# Recognizing strand, loop and helix on a FabA/FabZ dehydratase

A surface that mixes exposed backbone with nonpolar side chains poses two problems at once. A binder must cover the nonpolar groups while replacing the hydrogen bonds that any buried polar atoms made with water. Here the surface belonged to a FabA/FabZ beta-hydroxyacyl-(acyl-carrier-protein) dehydratase from Desulfuromonadales, and a 92-residue minibinder met it with an N-terminal loop and a helix.

Target sequence: MSRIKAEIQQCMSGPERDGATIGARFRFPAGFIGFQGHFPGNSVLAGACQIQCALTAMEKGLGKAVALREIVLAKFVAPVLPEQEITCLVSDCADTPGEWLCRARITRGDERVAELRLRVCLVDEAEGRRDP

Starting binder: GTALSDFVNSEEYLLKPNDPPIETMSDSEVRYRIQNVELNIFVLELVYAKLQKILAAAPESEKEEVRDELERVREMLEVLRKKRAEYRARLQ

Predicted complex (target, then binder):
């Protein structure tokens, strides 16, 4: 498992699984590599890292590796700054053989941060993930 | 816009990193930064592929907007691929 994915897992609290719903919280320190910005002190969490948060929540809630196949929708409506806790709620996963279309909602408190629709598949743990 | 317009708009800041000079990094830090660049490339390639499908299905009146989004993603990918090459060359 790559170092960046391991760091994302280390910054996660949870997950909690309730039927088809998986919830997890994330908080990243200012030095996290996933923060990018134009000037020092003006860094925001990259969308790719937010997507990886959703994938990590899925993997830990399911106990199986997943591979991202398609980004059907990705809306980012508020920035995520260092040390801000965000909640990722994964739901609406259809239970179809081999492939799932999931909704992931990211919030900071009551504020909307991101909404994602992701097509994923389960990967045998012996094969690992196909992401870098 | 498309279901991916907000993503394309929000990710353009990836083109202006505030990373330290590559000459000051350890090999371990360079490898770590390659992983971050590769994660972003992987995600943007999926965005590009999805936008191509959206373009193929879009009515003519919407195609120019989708082409503009494709070009912006292509530019992001070009910058990231160059950065990846620079990091990889440093490790040789």
């Amino acid at each position: 498992m790559s170092r960046i994915k391991a760091e994302i897992q280390q910054c996660m609290s949870g997950p909690e699984r309730d039927g088809a719903t998986i919830g997890a919280r994330f908080r990243f320190p200012a030095g996290f590599i996933g923060f990018q910005g134009h000037f020092p002190g003006n860094s925001v969490l990259a969308g790719a890292c937010q997507i990886q948060c959703a994938l990590t929540a899925m993997e830990k809630g399911l106990g199986k590796a997943v591979a991202l196949r398609e980004i059907v929708l990705a809306k980012f409506v508020a920035p995520v700054l260092p040390e801000q806790e965000i909640t990722c709620l994964v739901s609406d996963c259809a239970d179809t053989p081999g492939e799932w279309l999931c909704r992931a909602r990211i919030t900071r408190g009551d504020e909307r941060v991101a909404e994602l629709r992701l097509r994923v598949c389960l990967v045998d743990e012996a094969e690992g993930r196909r992401d870098p | 816009g498309t279901a991916l317009s907000d993503f394309v708009n929000s990710e353009e800041y990836l083109l202006k990193p505030n990373d330290p000079p590559i000459e000051t990094m350890s090999d371990s830090e360079v490898r770590y930064r390659i992983q971050n660049v590769e994660l972003n490339i992987f995600v943007l390639e999926l965005v590009y592929a999805k936008l191509q499908k959206i373009l193929a299905a879009a009515p003519e009146s919407e195609k120019e907007e989708v082409r503009d989004e494709l070009e912006r993603v292509r530019e992001m990918l070009e910058v990231l691929r160059k950065k990846r090459a620079e990091y990889r060359a440093r490790l040789q």

All structures and binding outcomes were predicted by modeling, and none was measured. Each variant was built on, and compared with, the best design so far, called the template.

## 1. F7T+L39S

In the binder's loop, Phe7 lay against target Gly47, Ala74 and Phe76 and shared a backbone hydrogen bond with Ala74. Leu39, in the binder's first helix, touched target Ala48. The variant showed greatly reduced predicted binding, and no reliable pose emerged. Small polar side chains probably left nonpolar surface uncovered, though neither substitution could be blamed separately.

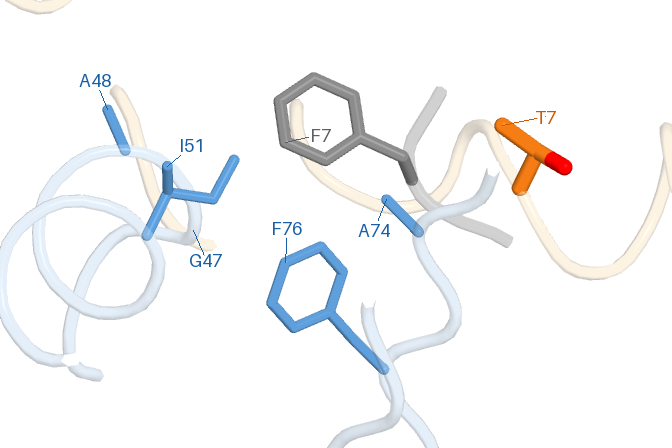
F7T is laid onto the template's pose near target Gly47, Ala74 and Phe76, with the old side chain gray, the new one orange and target residues blue. Throughout, dashed lines are the polar contacts of just the one model drawn; the text counts only contacts that most of the models share.

## 2. E12Q+A89R

Neither Glu12 in the binder's loop nor Ala89 in its second helix touched the target consistently. The pair was predicted to bind more tightly and became the template. Gln12 and Arg89 also lacked steady partners, so the contacts did not explain the gain.

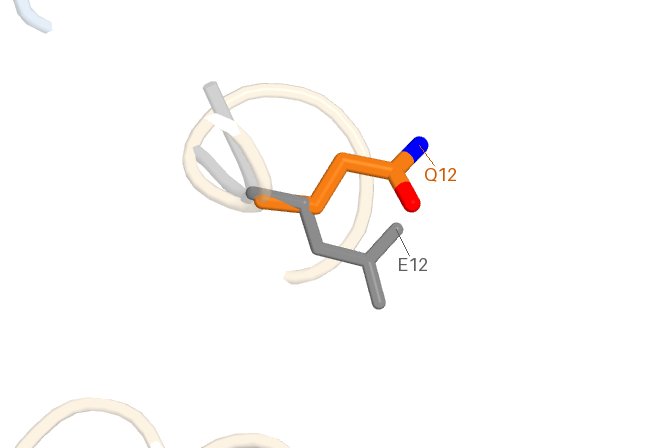
E12Q is shown with no target residue near enough to draw.

## 3. A3V

Ala3 in the binder's loop touched target Leu73 and shared a backbone hydrogen bond with Ala74. A3V was expected to leave affinity about the same and was not kept. Valine preserved both contacts, suggesting that its extra methyl groups added little.

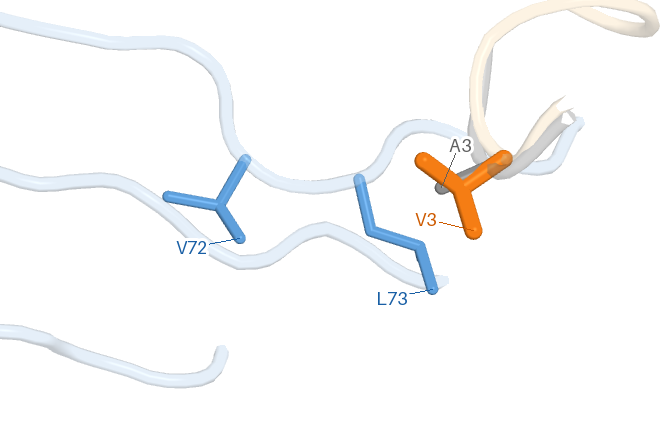
A3V is shown beside target Val72 and Leu73.

## 4. E11I+Y13A

In the binder's loop, Glu11 hydrogen-bonded to the backbone of target Gly47, and Tyr13 rested against target Gln36. Modeling suggested much poorer binding. The variant could not be placed with confidence. Loss of the polar group, the ring or both may have unsettled the loop.

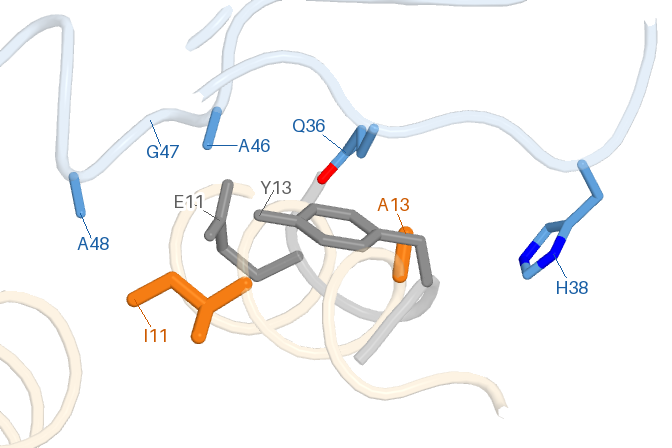
E11I and Y13A are shown near target Gln36, His38 and Gly47.

## 5. F7A+Y13W

Binder Phe7 now touched target Gly47, Ile51, Ala74 and Phe76, while binder Tyr13 still met target Gln36. The predicted strength of binding shrank sharply, again with no dependable pose. A second large loss involving Phe7 suggested that its ring mattered, although the bulky tryptophan could also have interfered.

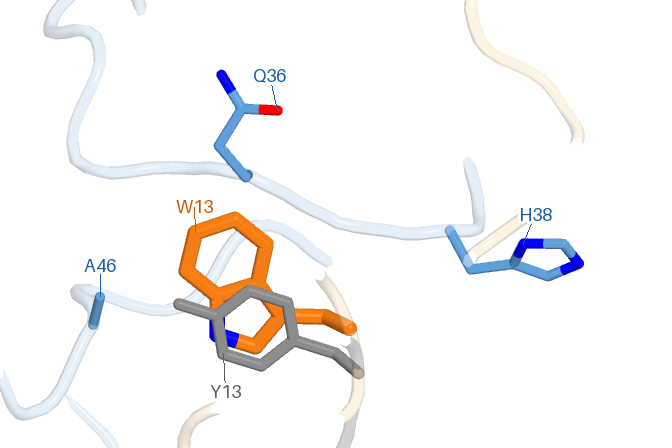
Y13W is shown near target Gln36, His38 and Ala46.

## 6. Q35E+N36F

On the binder's first helix, Gln35 touched target Ser2 and hydrogen-bonded to the backbone of Arg3 and Ile4. Binder Asn36 met target Ile4 and Ile33. The pair seemed to enhance computed affinity and was carried forward.

Glu35 kept the hydrogen bonds and also lay against target Arg3. A carboxylate generally suits the free backbone NH groups at the start of a helix, as here. Phe36 retained the old contacts and reached target Gly34, Gln36, Ala46 and Cys49, probably burying more surface. Either substitution could have supplied the gain.

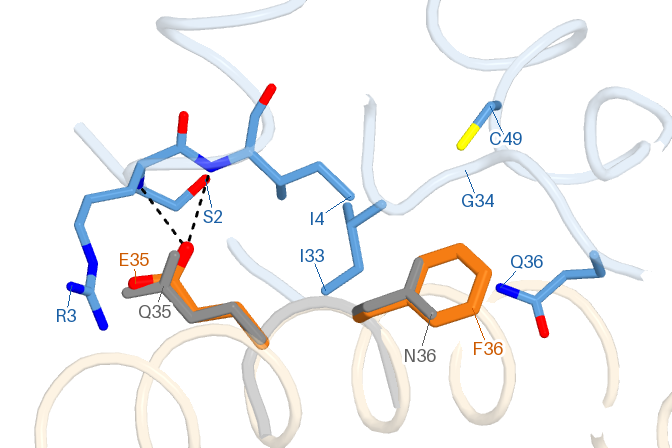
Q35E and N36F are shown with target Arg3, Ile4, Ile33 and Cys49.

## 7. D6Y+F7L

Asp6 in the binder's loop touched target Lys75, and binder Phe7 occupied the target patch around Ile51 and Phe76. The variant showed reduced binding in the model. In a shifted pose, Tyr6 met target Val72 and Leu73 and hydrogen-bonded to the backbone of Ile71, but Leu7 only grazed target Ala74. Binder Ala3 and Leu4 left the target strand. Leucine may have been a poor replacement for the ring, though its effect was not isolated.

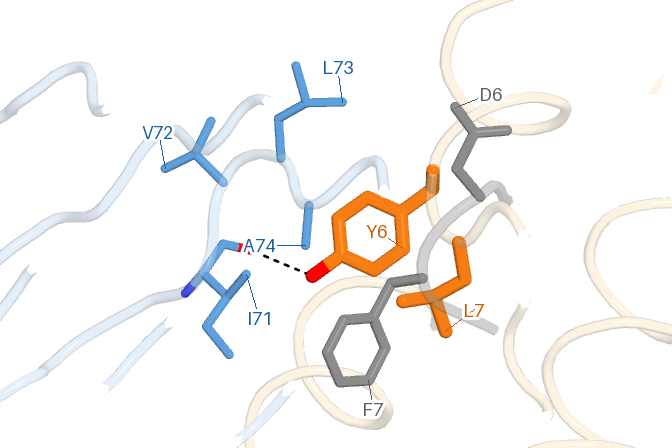
D6Y and F7L are shown along target Ile71 to Ala74.

## 8. Y13L

Binder Tyr13, still against target Gln36, was changed alone. Y13L was predicted to bind more tightly and became the template.

The pose shifted, and Leu13 settled against target Gly47 and Phe76, plausibly a better setting for a nonpolar side chain. Binder Ala3 and Leu4 released the target strand, while binder Ser5 gained a backbone hydrogen bond to target Lys75 and binder Phe7 reached target Ile71 and Val72. The benefit may therefore have come from reseating the loop as a whole.

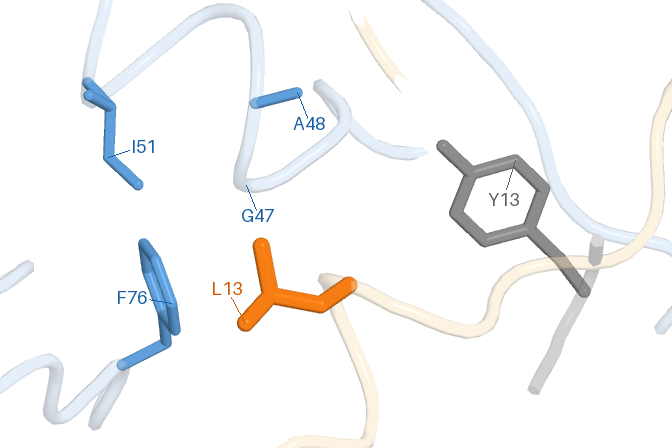
Y13L is shown with target Gly47, Ala48, Ile51 and Phe76.

## 9. N40F

Asn40 on the binder's first helix only brushed target Ala46 and Ala48. N40F was expected to lower affinity. Phe40 made firmer contact with target Ala48, but the pose shifted back toward the earlier arrangement: binder Ala3 and Leu4 regained the strand, and Ser5 and Phe7 lost their new contacts. Accommodating the ring apparently cost more than it contributed.

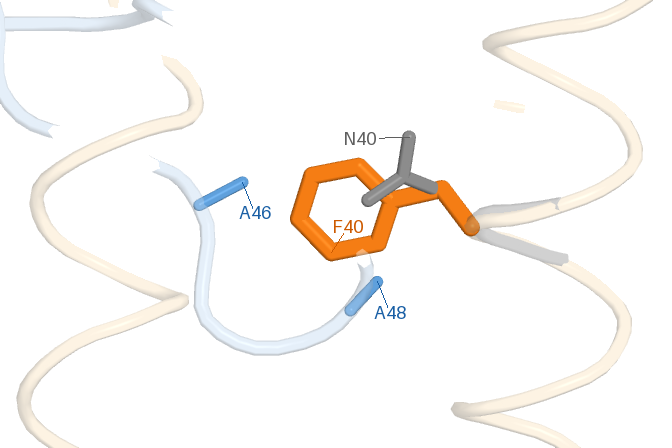
N40F is shown beside target Ala46 and Ala48.

## 10. R81Y

Arg81 on the binder's second helix had no lasting target contact. Modeling R81Y suggested essentially unchanged binding, and the template stayed. Tyr81 found no steady partner either. Binder Leu15 and Asn18 lost their packing against target Val44 and Gln36, respectively, at no evident cost.

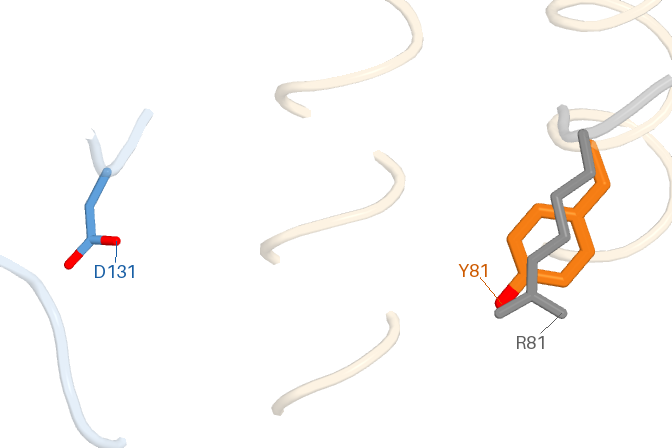
R81Y is shown with target Asp131.

## 11. P17A+E45N

Pro17 in the binder's loop grazed target Gln36, and Glu45 in its first helix had no steady partner. The computed strength of binding fell. Ala17 brushed target Gly37, Asn45 remained unengaged, and the loop reverted to its earlier strand contacts, as with N40F. Proline's rigidity may have supported the template's pose, although asparagine, a weaker helix former than glutamate, could also have contributed to the loss.

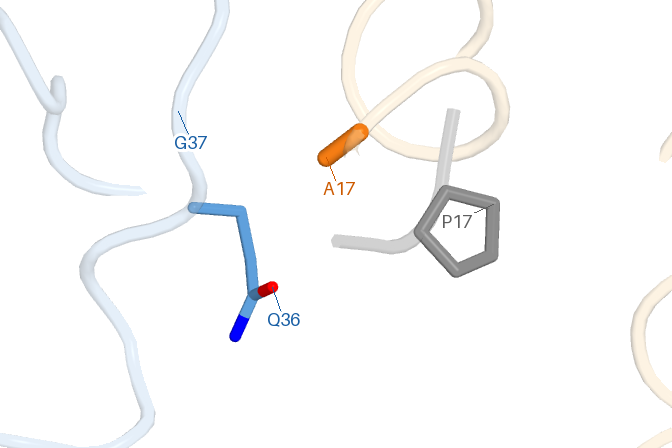
P17A is shown near target Gln36 and Gly37.

## 12. N18I

Asn18 in the binder's loop lay against target Gln36 and made a backbone hydrogen bond to it. N18I seemed to leave predicted affinity intact and was not adopted. Ile18 touched target Gly37 instead, suggesting that the original contacts were replaceable.

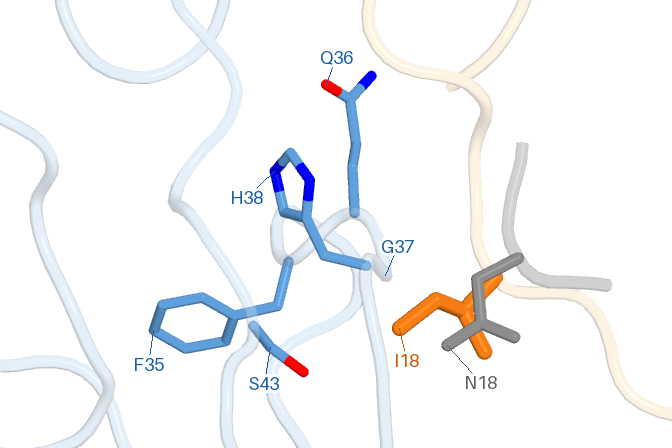
N18I is shown near target Gln36, Gly37 and Ser43.

## 13. N9R+K16T

Asn9 in the binder's loop paired with the backbone of target Ala74, touched Lys75 and Phe76, and hydrogen-bonded to the backbone of Phe76. Binder Lys16 lay against target His38. The variant showed reduced predicted binding.

Arg9 held no steady contact, Thr16 only grazed target Gln36, and binder Asn18 lost its packing there. The short amide of Asn9 probably fitted the strand in a way that a long arginine could not, though N9R was not tried alone.

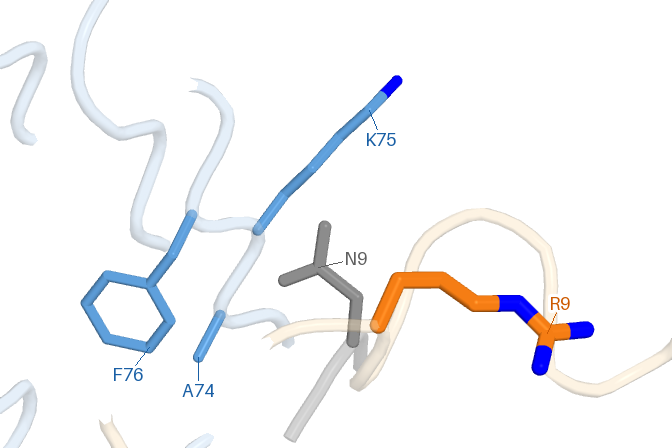
N9R is shown beside target Ala74, Lys75 and Phe76.

## 14. N18K+F42H

Binder Asn18 engaged target Gln36, and Phe42 on the binder's first helix touched target Leu68 and Arg129. In predicted binding, the pair was probably indistinguishable from the template, which was retained.

Lys18 kept the backbone hydrogen bond and added a bond to target Ser43, while His42 bonded to the backbone of target Leu68. Binder Glu35 replaced Phe36 against target Ile4, and binder Val43 reached target Ile51. New contacts may have balanced lost packing.

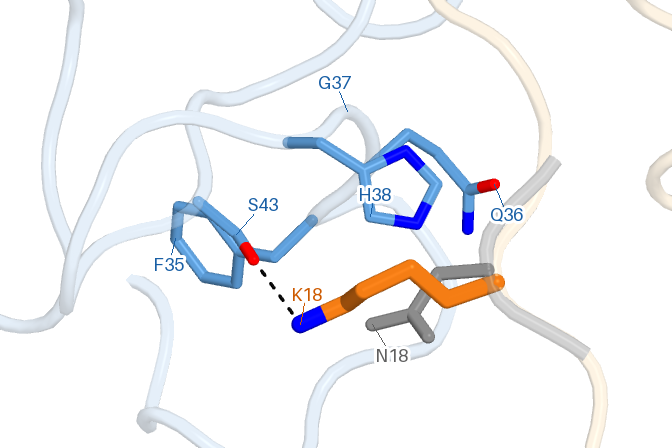
N18K is shown with target Gln36, His38 and Ser43.

## 15. S5N+R84D

Ser5 in the binder's loop bonded through its backbone to target Lys75, while Arg84 on the binder's second helix had no regular partner. The substitutions were expected to preserve affinity and were not kept. Asn5 added a second hydrogen bond to target Lys75, and Asp84 stayed unengaged. Competition from water may have made the extra bond worth little.

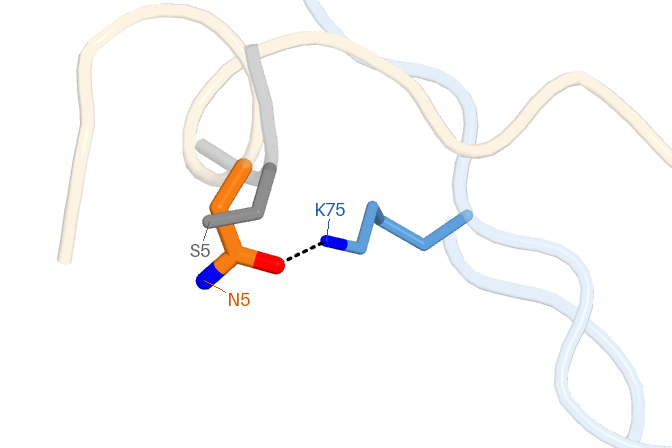
S5N is shown beside target Lys75.

## 16. K16Y+F42K

Binder Lys16 touched target His38, and binder Phe42 met target Leu68 and Arg129. Modeling suggested roughly unchanged binding, so the template stood. Tyr16 only brushed target Gln36 and His38, and Lys42 grazed target Leu68. Binder Val43 gained contact with target Ile51, while binder Leu15 and Asn18 lost packing. Neither replaced side chain appeared essential, which pointed toward N9R as the likelier liability in variant 13.

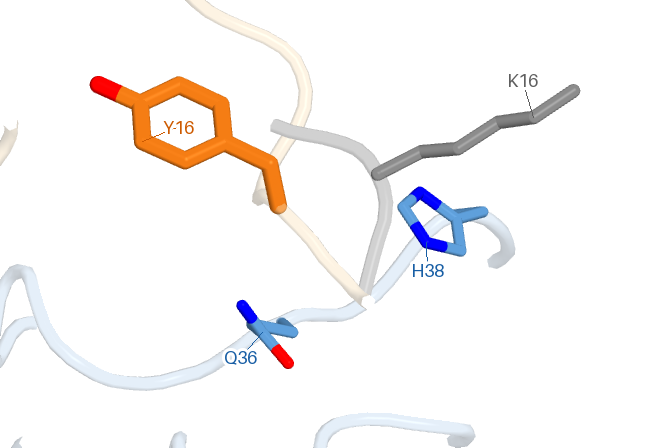
K16Y is shown near target Gln36 and His38.

## 17. V8L

Val8 in the binder's loop rested on target Ala74. With V8L, the predicted strength of binding persisted, and the template was unchanged. Leu8 made the same contact, so its extra length apparently found no use.

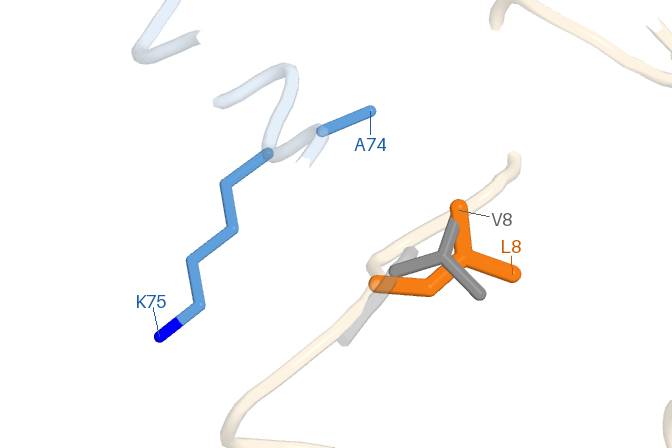
V8L is shown beside target Ala74 and Lys75.

## The resulting design and the preferences of the site

The best design was variant 8, carrying E12Q+Y13L+Q35E+N36F+A89R. It was predicted to bind far better than the starting binder, with a confidently modeled interface.

Final binder: GTALSDFVNSEQLLLKPNDPPIETMSDSEVRYRIEFVELNIFVLELVYAKLQKILAAAPESEKEEVRDELERVREMLEVLRKKRAEYRRRLQ

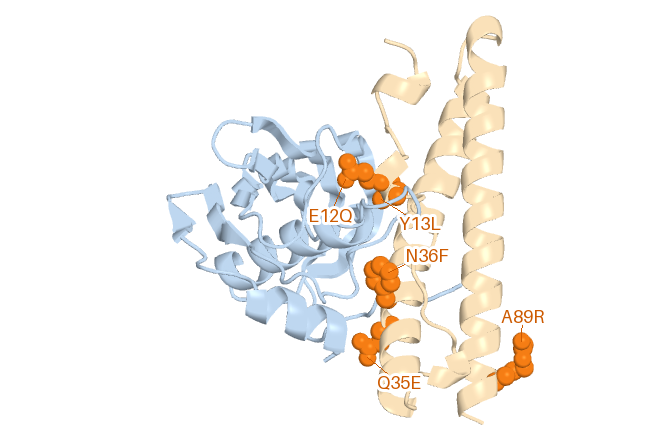
The final complex is shown with the target pale blue, the binder pale orange and the side chains that differ from the start as orange spheres.

The predictions favored a binder loop fitted closely to the target strand. Binder Phe7 and Asn9 both paired with the backbone of target Ala74, and an aromatic ring and a short amide seemed preferred there, though both were changed only alongside other residues. Leucine was favored over tyrosine at binder position 13, where it covered target Gly47 and Phe76. Binder Gln12, unengaged when introduced, ultimately hydrogen-bonded to target Gly47 and Gln50.

On the binder's first helix, the models favored a carboxylate at position 35, facing the backbone of target Arg3 and Ile4, together with an aromatic ring at 36 beside target Ile33 and Cys49. Binder Tyr32, Leu39, Val43 and Leu46 added packing, and binder Lys50 formed a salt bridge with target Glu70.

Binder positions 5, 8, 16, 18 and 42 tolerated the replacements tried, without predicted gain. The predictions argued against shrinking Phe7, lengthening Asn9, placing a ring at position 40, or otherwise drawing the binder's loop out of its seat along the target strand.